# Mutating a nanobody against a RelE/StbE toxin

The target is a bacterial type II toxin-antitoxin mRNA interferase toxin of the RelE/StbE family.

Target sequence: MKTRVSIAKKAEKSLNKIPKHILIQFDLWVEIIETDGLKSMQKVKGYRDHALKGERKGQRSSSLSKSWRVIYQLNEVTNQLTVEVLEVNHHEYKK

Starting nanobody, numbered sequentially along the chain: QVQLQESGGGLVQPGGSLRLSCAASGTGDFVSDMGWYRQAPGKERELVASIYFSGRTDYAESVEGRFTISRDNVKNTLYLQMNSLKPEDTAMYYCRDRWSTSWGQGTQVTVSS

Predicted structure:
Amino acid sequence: MKTRVSIAKKAEKSLNKIPKHILIQFDLWVEIIETDGLKSMQKVKGYRDHALKGERKGQRSSSLSKSWRVIYQLNEVTNQLTVEVLEVNHHEYKK
Amino acid sequence: QVQLQESGGGLVQPGGSLRLSCAASGTGDFVSDMGWYRQAPGKERELVASIYFSGRTDYAESVEGRFTISRDNVKNTLYLQMNSLKPEDTAMYYCRDRWSTSWGQGTQVTVSS
């Protein structure tokens, strides 16, 4: 089963606004998933890939950097597994 | 902002070949993950071929073995070599950065006897 990455409509605006160096990291994240598989991406320690809880149950998070995260979900349509990107968010520290 | 221009389309007989080109201008270095897409009349636009940051490539099943995507990093140009063309390959062809939301005018490929 070939894994594809897609972008939800609500996520399109976030991709237009992310810094170039984060877009490069997003491209690498996509490449690993589409060429090596979802499990291969999840084994990369730096991505800290994990399932989300509560209101985001059924969604997952991967870190593109210390402050940027991809929120995604898995869909299976017509025997194809799709990684659907829901958000690419900047996480700001506040104290 | 990168501007992309497709070229190389035309009319060709079944079994023939064409090479499409996609020239980038503007900022000049925005070609990490790139793709070729096509859209036939009345059908949805589909991804045909991808070239990733690493230079690895991937293809839709319908064109694998017949089409080759490549990139010239010096000229900042993307290519699609299309061999063994079939009537079902008839479509408007577009190149893009995989995650861009803008589309160019495309280049028409028509495969007909």
């Amino acid at each position: 089963m070939k894994t594809r990455v897609s972008i939800a409509k609500k996520a399109e605006k976030s991709l237009n606004k992310i810094p170039k160096h984060i877009l490069i990291q997003f491209d690498l994240w996509v490449e690993i998933i589409e060429t090596d598989g979802l499990k291969s991406m999840q084994k990369v320690k730096g991505y800290r890939d994990h399932a989300l809880k509560g209101e985001r149950k059924g969604q997952r998070s991967s870190s593109l950097s210390k402050s940027w995260r991809v929120i995604y979900q898995l869909n299976e349509v017509t025997n194809q597994l799709t990684v659907e990107v829901l958000e690419v968010n900047h996480h700001e520290y506040k104290k | 902002q990168v501007q992309l221009q497709e070229s190389g389309g035309g009319l060709v007989q079944p079994g023939g070949s064409l090479r499409l080109s996609c020239a980038a201008s503007g900022t000049g270095d925005f070609v990490s993950d790139m793709g070729w897409y096509r859209q036939a009349p009345g059908k949805e636009r589909e991804l045909v071929a991808s070239i990733y940051f690493s230079g690895r490539t991937d293809y839709a099943e319908s064109v694998e073995g017949r089409f080759t995507i490549s990139r010239d990093n010096v000229k900042n140009t993307l290519y699609l070599q299309m061999n063994s063309l079939k009537p079902e390959d008839t479509a408007m062809y577009y190149c893009r950065d995989r995650w861009s939301t803008s589309w160019g005018q495309g280049t028409q490929v028509t495969v007909s006897s």

All structures and effects on binding described here are computed by a prediction model, not measured in a lab.

1. The first candidate makes the mutation F53Y in the nanobody's CDR2, where Phe53 rests against the target's Leu28. The change is predicted to be harmless but no real gain, so the starting design remains the parent. Tyr53 keeps Leu28 and also reaches Ile24, suggesting that there is room for a hydroxyl but little reward for it.

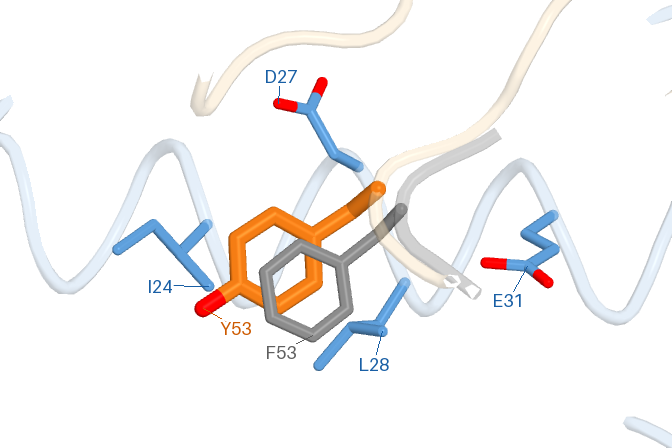
F53Y near the target's Ile24, Asp27, Leu28 and Glu31, with the old side chain in gray, the new one in orange and target residues in blue. These views use one predicted model apiece and draw its polar contacts as dashes; some don't hold up in repeat predictions, and the text doesn't count them.

2. S54R, R56L and D58I replace three polar CDR2 residues. On the target, Ser54 hydrogen-bonds to Glu31, Arg56 hydrogen-bonds to Thr35 and pairs with Asp36, and Asp58 pairs with Lys2. This candidate comes out far behind in the prediction, with no reliable binding pose. Leucine and isoleucine cannot form the two salt bridges, a plausible cause, though no mutation is tested separately.

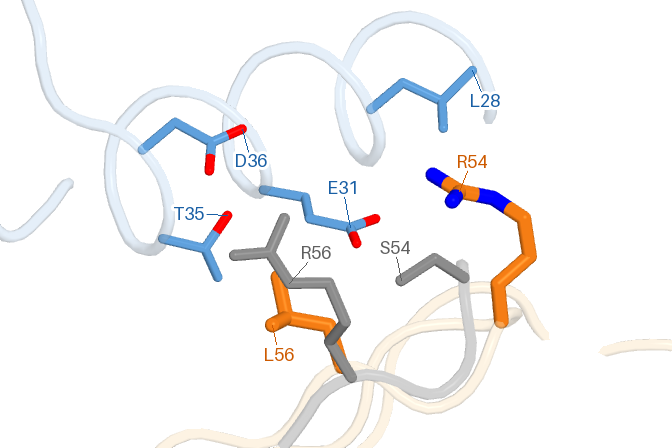
R56L and S54R overlaid on the parent's pose, near the target's Glu31, Thr35 and Asp36.

3. F53Y, S54F and R56L alter the CDR2 residues that meet the target's Leu28, Glu31, Thr35 and Asp36. The combination is predicted to be harmful, and its placement on the target is uncertain. Since F53Y is tolerated alone, suspicion falls on the other two, which put greasy side chains where acidic target residues had polar partners.

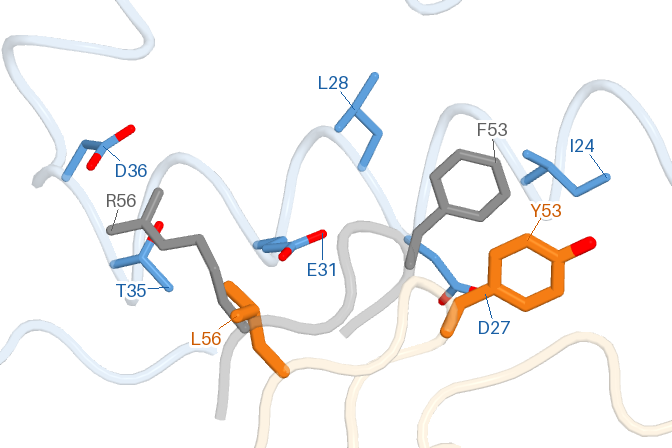
R56L and F53Y near the target's Leu28, Glu31, Thr35 and Asp36.

4. Next come Y52E and S54Y in CDR2, with T101V in CDR3. Tyr52 lies against the target's Glu31, Glu34 and Thr35 and hydrogen-bonds to Glu34, while Ser54 bonds to Glu31 and Thr101 touches Glu12. In the prediction the trio falls far behind, leaving no dependable pose. A new glutamate beside two target glutamates could be repelled, although the other mutations may contribute.

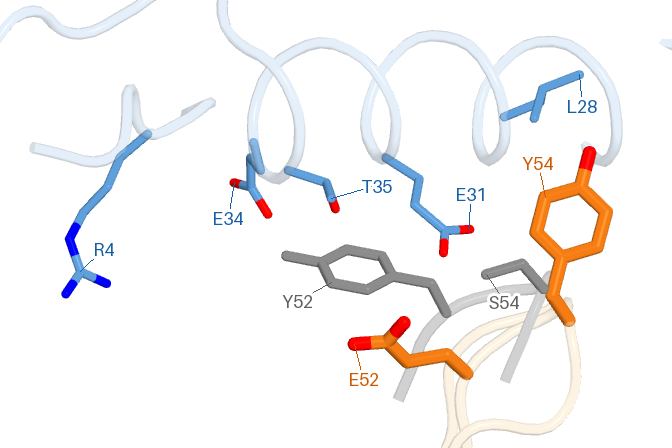
Y52E and S54Y near the target's Glu31, Glu34 and Thr35.

5. Y52N and S54P change the CDR2 residues that hydrogen-bond to the target's Glu34 and Glu31. Together they are predicted to be harmful, and the model cannot place the nanobody with confidence. Asparagine lacks tyrosine's reach, and proline has neither a hydroxyl nor a backbone NH to offer Glu31. Either loss could matter.

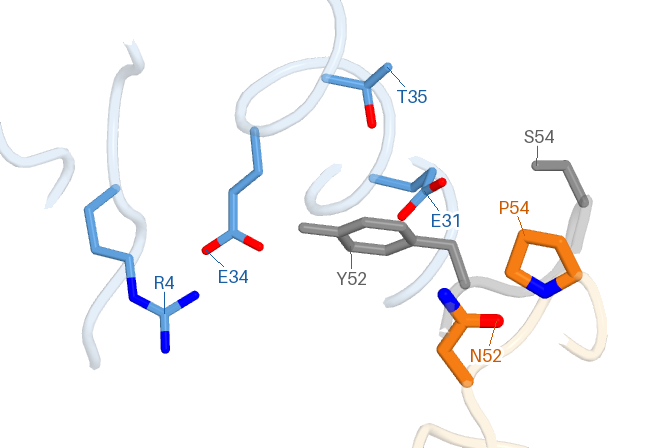
Y52N and S54P near the target's Glu31, Glu34 and Thr35.

6. This candidate combines D29Y and S32I in CDR1 with F53Y. Asp29 and Ser32 only graze the target's Lys20 and Asp27, respectively, and Phe53 contacts Leu28. It comes out behind in the prediction, without a trustworthy pose. The faint original contacts explain little, but the larger CDR1 side chains may crowd the interface or reshape the loop.

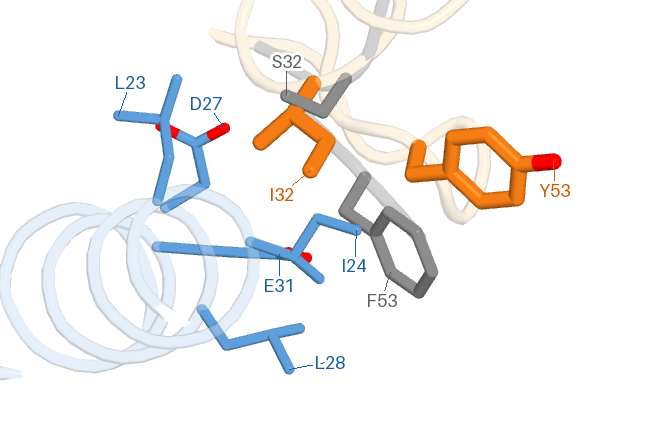
F53Y and S32I overlaid on the parent's pose, near the target's Ile24, Asp27 and Leu28.

7. S54N and R56Q change the CDR2 partners of the target's Glu31, Thr35 and Asp36, and W99D changes CDR3. Trp99 nestles against the target's Val5, Ile7, Phe26 and Val30 and hydrogen-bonds to Asp27. The set is predicted to be very harmful, and no clear pose emerges. Trading a large ring for a small acid on a hydrophobic patch is probably costly, but Arg56 loses its charge at the same time.

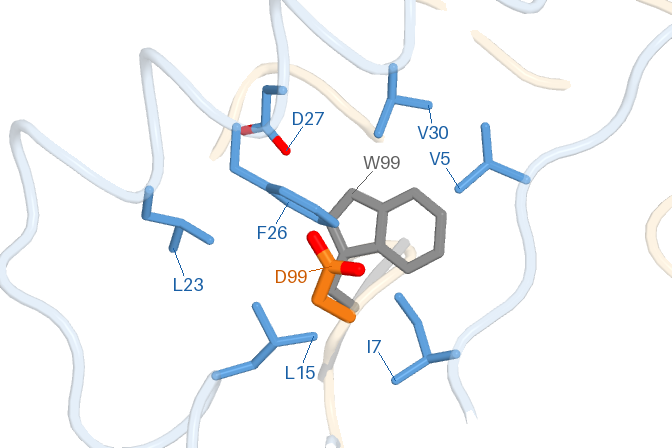
W99D overlaid on the parent's pose, near the target's Val5, Ile7, Phe26, Asp27 and Val30.

8. Y52I and F53Y are joined by R98L in CDR3. Tyr52 hydrogen-bonds to the target's Glu34, Arg98 forms a salt bridge with that same glutamate, and Phe53 touches Leu28. The prediction puts this candidate far behind and leaves its pose unresolved. Glu34 loses both polar partners to hydrocarbon side chains, which may be the trouble.

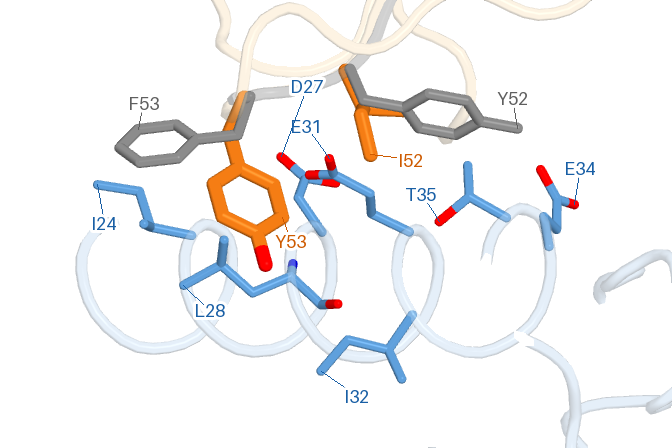
F53Y and Y52I overlaid on the parent's pose, near the target's Leu28, Glu31, Glu34 and Thr35.

9. Y52I now appears alone, replacing the ring that covers the target's Glu31, Glu34 and Thr35. It is predicted to be harmful, and the pose is again unreliable. This isolates a cost at position 52: hydrophobicity apparently cannot stand in for tyrosine's flat ring and hydrogen-bonding tip.

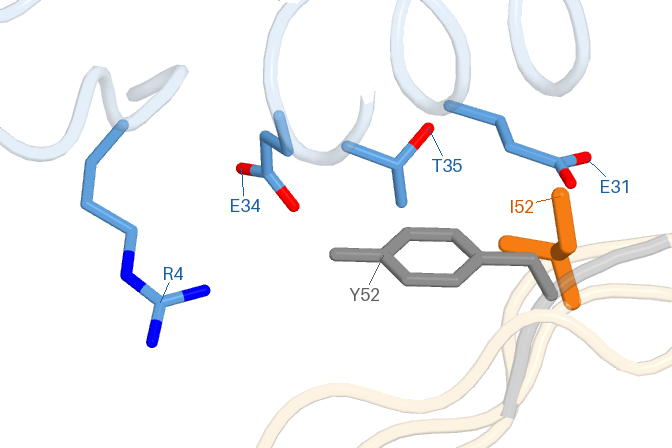
Y52I overlaid on the parent's pose, near the target's Glu31, Glu34 and Thr35.

10. F53R puts a positive charge in place of the CDR2 ring that leans on the target's Leu28. The mutation is predicted to be helpful, and this candidate becomes the parent. Arg53 lies along the target's Ile24 and forms a salt bridge with Asp27, while the nanobody's Asp29 settles against Lys20. Tyrosine also reached Ile24 without benefit, so the charge probably makes the difference on this acidic helix.

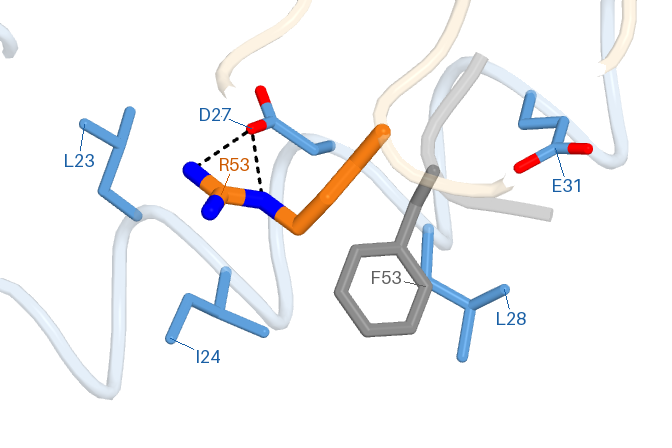
F53R near the target's Ile24, Asp27 and Leu28.

11. G28D, D29I and D33S rework CDR1. Gly28 has no lasting target contact, Asp29 pairs with the target's Lys20, and Asp33 presses against the target's Asp27, a like charge. The candidate comes out far ahead in the prediction, and all three mutations are carried forward. Asp28 takes over the Lys20 salt bridge, Ile29 makes no stable contact, and Ser33 hydrogen-bonds to Asp27 through side chain and backbone. Ser32 now packs against Asp27 and Trp99 gains the target's Leu15 and Leu23, although Arg53 loses its salt bridge. Replacing repulsion with hydrogen bonds is an attractive explanation, but the three mutations share the credit.

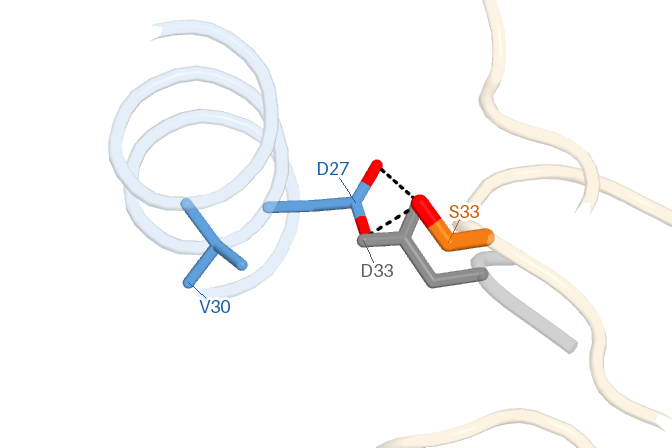
D33S near the target's Asp27 and Val30.

12. S100H enlarges a CDR3 residue that has no consistent contact with the target. It is predicted to be harmless, finishing about level with the parent, and is not kept. His100 finds no partner either, and neighboring Thr101 loses a hydrogen bond to the target's Asn16. Position 100 seems to contribute little directly.

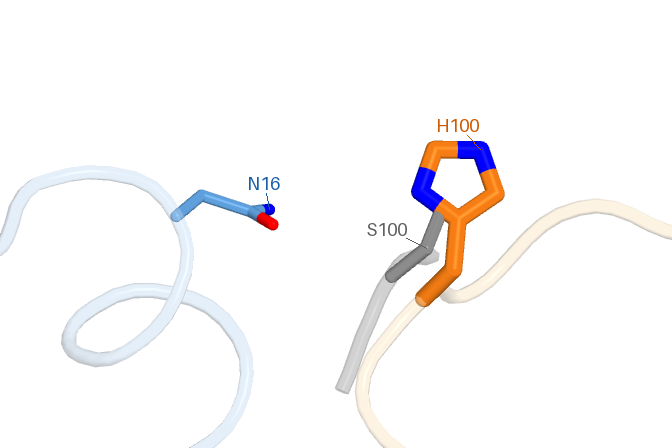
S100H near the target's Asn16.

13. D28G removes the CDR1 partner of the target's Lys20, alongside Y52R and R56S in CDR2. Tyr52 hydrogen-bonds to the target's Glu34, while Arg56 pairs with Glu31 and Asp36 and bonds to Thr35. This combination is predicted to be very harmful. Arg52 keeps the packing on Glu31 and Thr35 and forms a salt bridge with Glu34, but Gly28 loses Lys20 and Ser56 merely brushes Thr35. The lost charge pairs probably outweigh the new one, leaving the merit of Arg52 itself unknown.

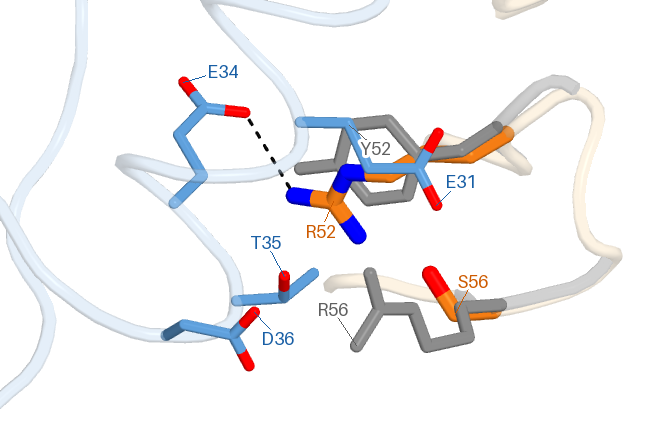
Y52R and R56S near the target's Glu31, Glu34, Thr35 and Asp36.

14. Y52H tries a smaller aromatic ring where Tyr52 covers the target's Glu31 and Thr35 and bonds to Glu34. The single mutation lands far behind in the prediction, with no convincing pose. Histidine can donate a hydrogen bond but is shorter, so together with Y52I this suggests that the site needs both reach and a polar tip.

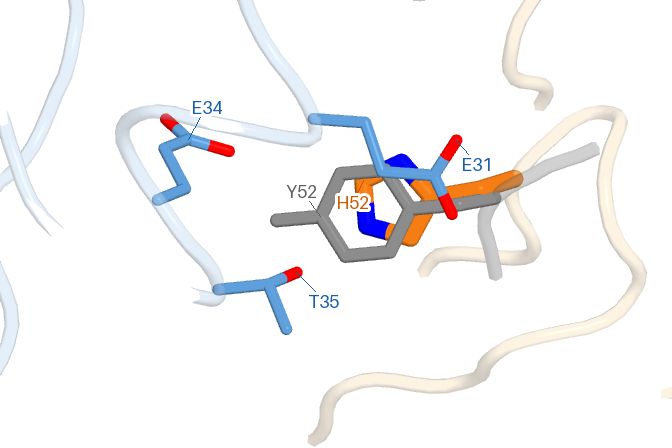
Y52H near the target's Glu31, Glu34 and Thr35.

15. V31I adds a carbon in CDR1, where Val31 skims the target's Ile24. Y59F removes a hydroxyl in CDR2, where Tyr59 makes a backbone hydrogen bond with the target's Arg4. The pair comes out ahead in the prediction and becomes the parent. Ile31 packs against the target's Lys20, the backbone bond at position 59 shifts to Lys2, and the nanobody's Asp58 gains packing on Lys2. A snugger fit around these lysines may explain the gain, though neither mutation is tested alone.

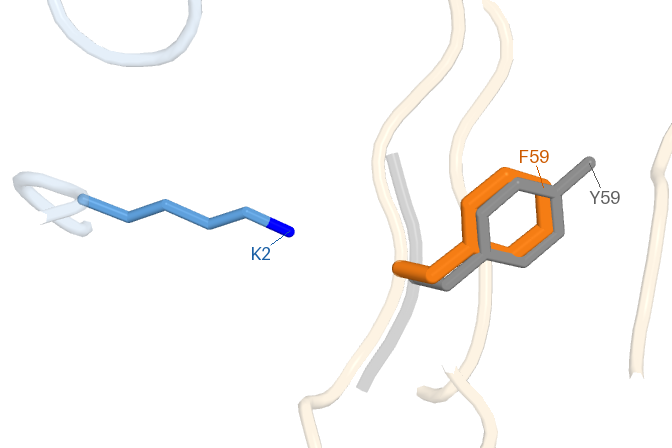
Y59F near the target's Lys2.

16. S32G strips the side chain from a CDR1 serine that sits against the target's Asp27. It is predicted to be harmful, so the parent stays. Gly32 hardly reaches Asp27, and the nanobody's framework residue Glu64 loses a salt bridge with the target's Lys2. The serine may both fill a small gap and steady the loop.

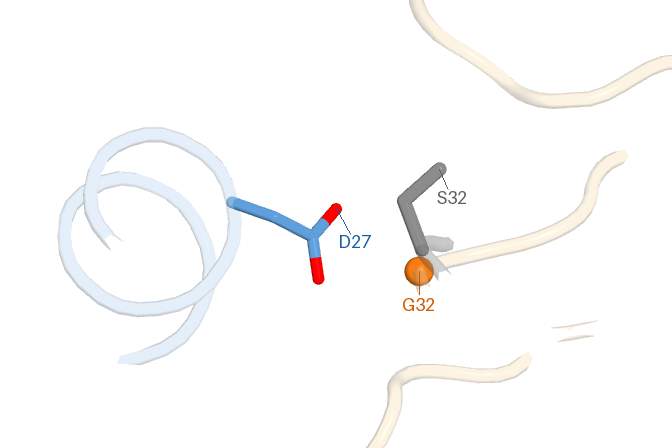
S32G near the target's Asp27.

17. D28G in CDR1 and R98K in CDR3 change the residues that form salt bridges with the target's Lys20 and Glu34. The candidate comes out behind in the prediction and is dropped. Lys98 still pairs with Glu34, whereas Gly28 loses Lys20, and the link from the nanobody's Glu64 to the target's Lys2 disappears. The missing aspartate is the likelier cause, but lysine may also be an imperfect substitute for arginine.

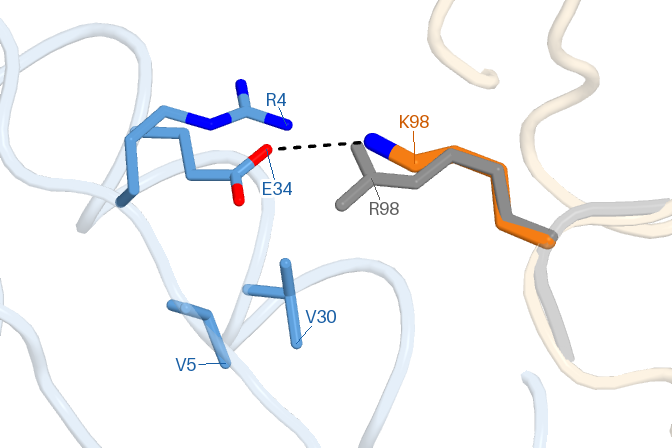
R98K near the target's Val30 and Glu34.

The best design is candidate 15, which carries G28D, D29I, V31I, D33S, F53R and Y59F. It comes out far ahead of the start in the prediction, with a confidently modelled interface.

Final sequence: QVQLQESGGGLVQPGGSLRLSCAASGTDIFISSMGWYRQAPGKERELVASIYRSGRTDFAESVEGRFTISRDNVKNTLYLQMNSLKPEDTAMYYCRDRWSTSWGQGTQVTVSS

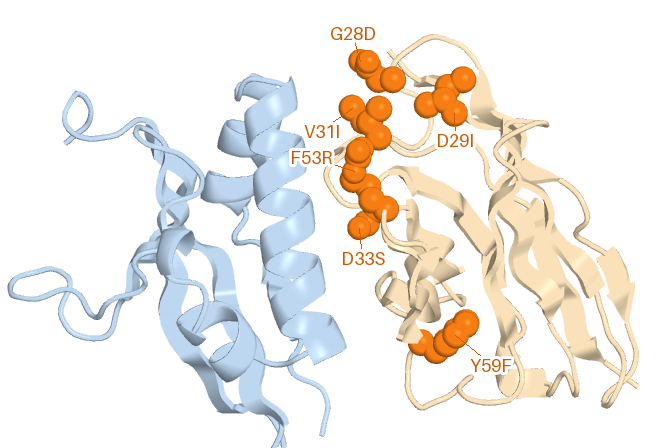
The final complex, with the target in pale blue, the nanobody in pale orange and side chains that differ from the start as orange spheres.

The predictions favor a binder that meets the target's acidic helix with hydrogen-bond donors and positive charges. The nanobody's Tyr52 and Arg98 engage Glu34, Ser54 bonds to Glu31, and Arg56 spans Glu31, Thr35 and Asp36. The small serines at 32 and 33 fit against Asp27, and arginine is preferred to the aromatics tried at 53.

Binder acids belong opposite the target's basic residues: Asp28 at Lys20, with Ile31 packing alongside, and Asp58 and Glu64 at Lys2. The large ring of Trp99 covers the target's hydrophobic patch of Ile7, Leu15, Leu23, Phe26 and Val30.

The clearest things to avoid are shortening Tyr52 and removing the side chain of Ser32, both predicted to be harmful on their own. Combined mutations also caution against acids facing the acidic helix, hydrophobic replacements for the polar CDR2 contacts, and giving up Asp28, Arg56 or Trp99.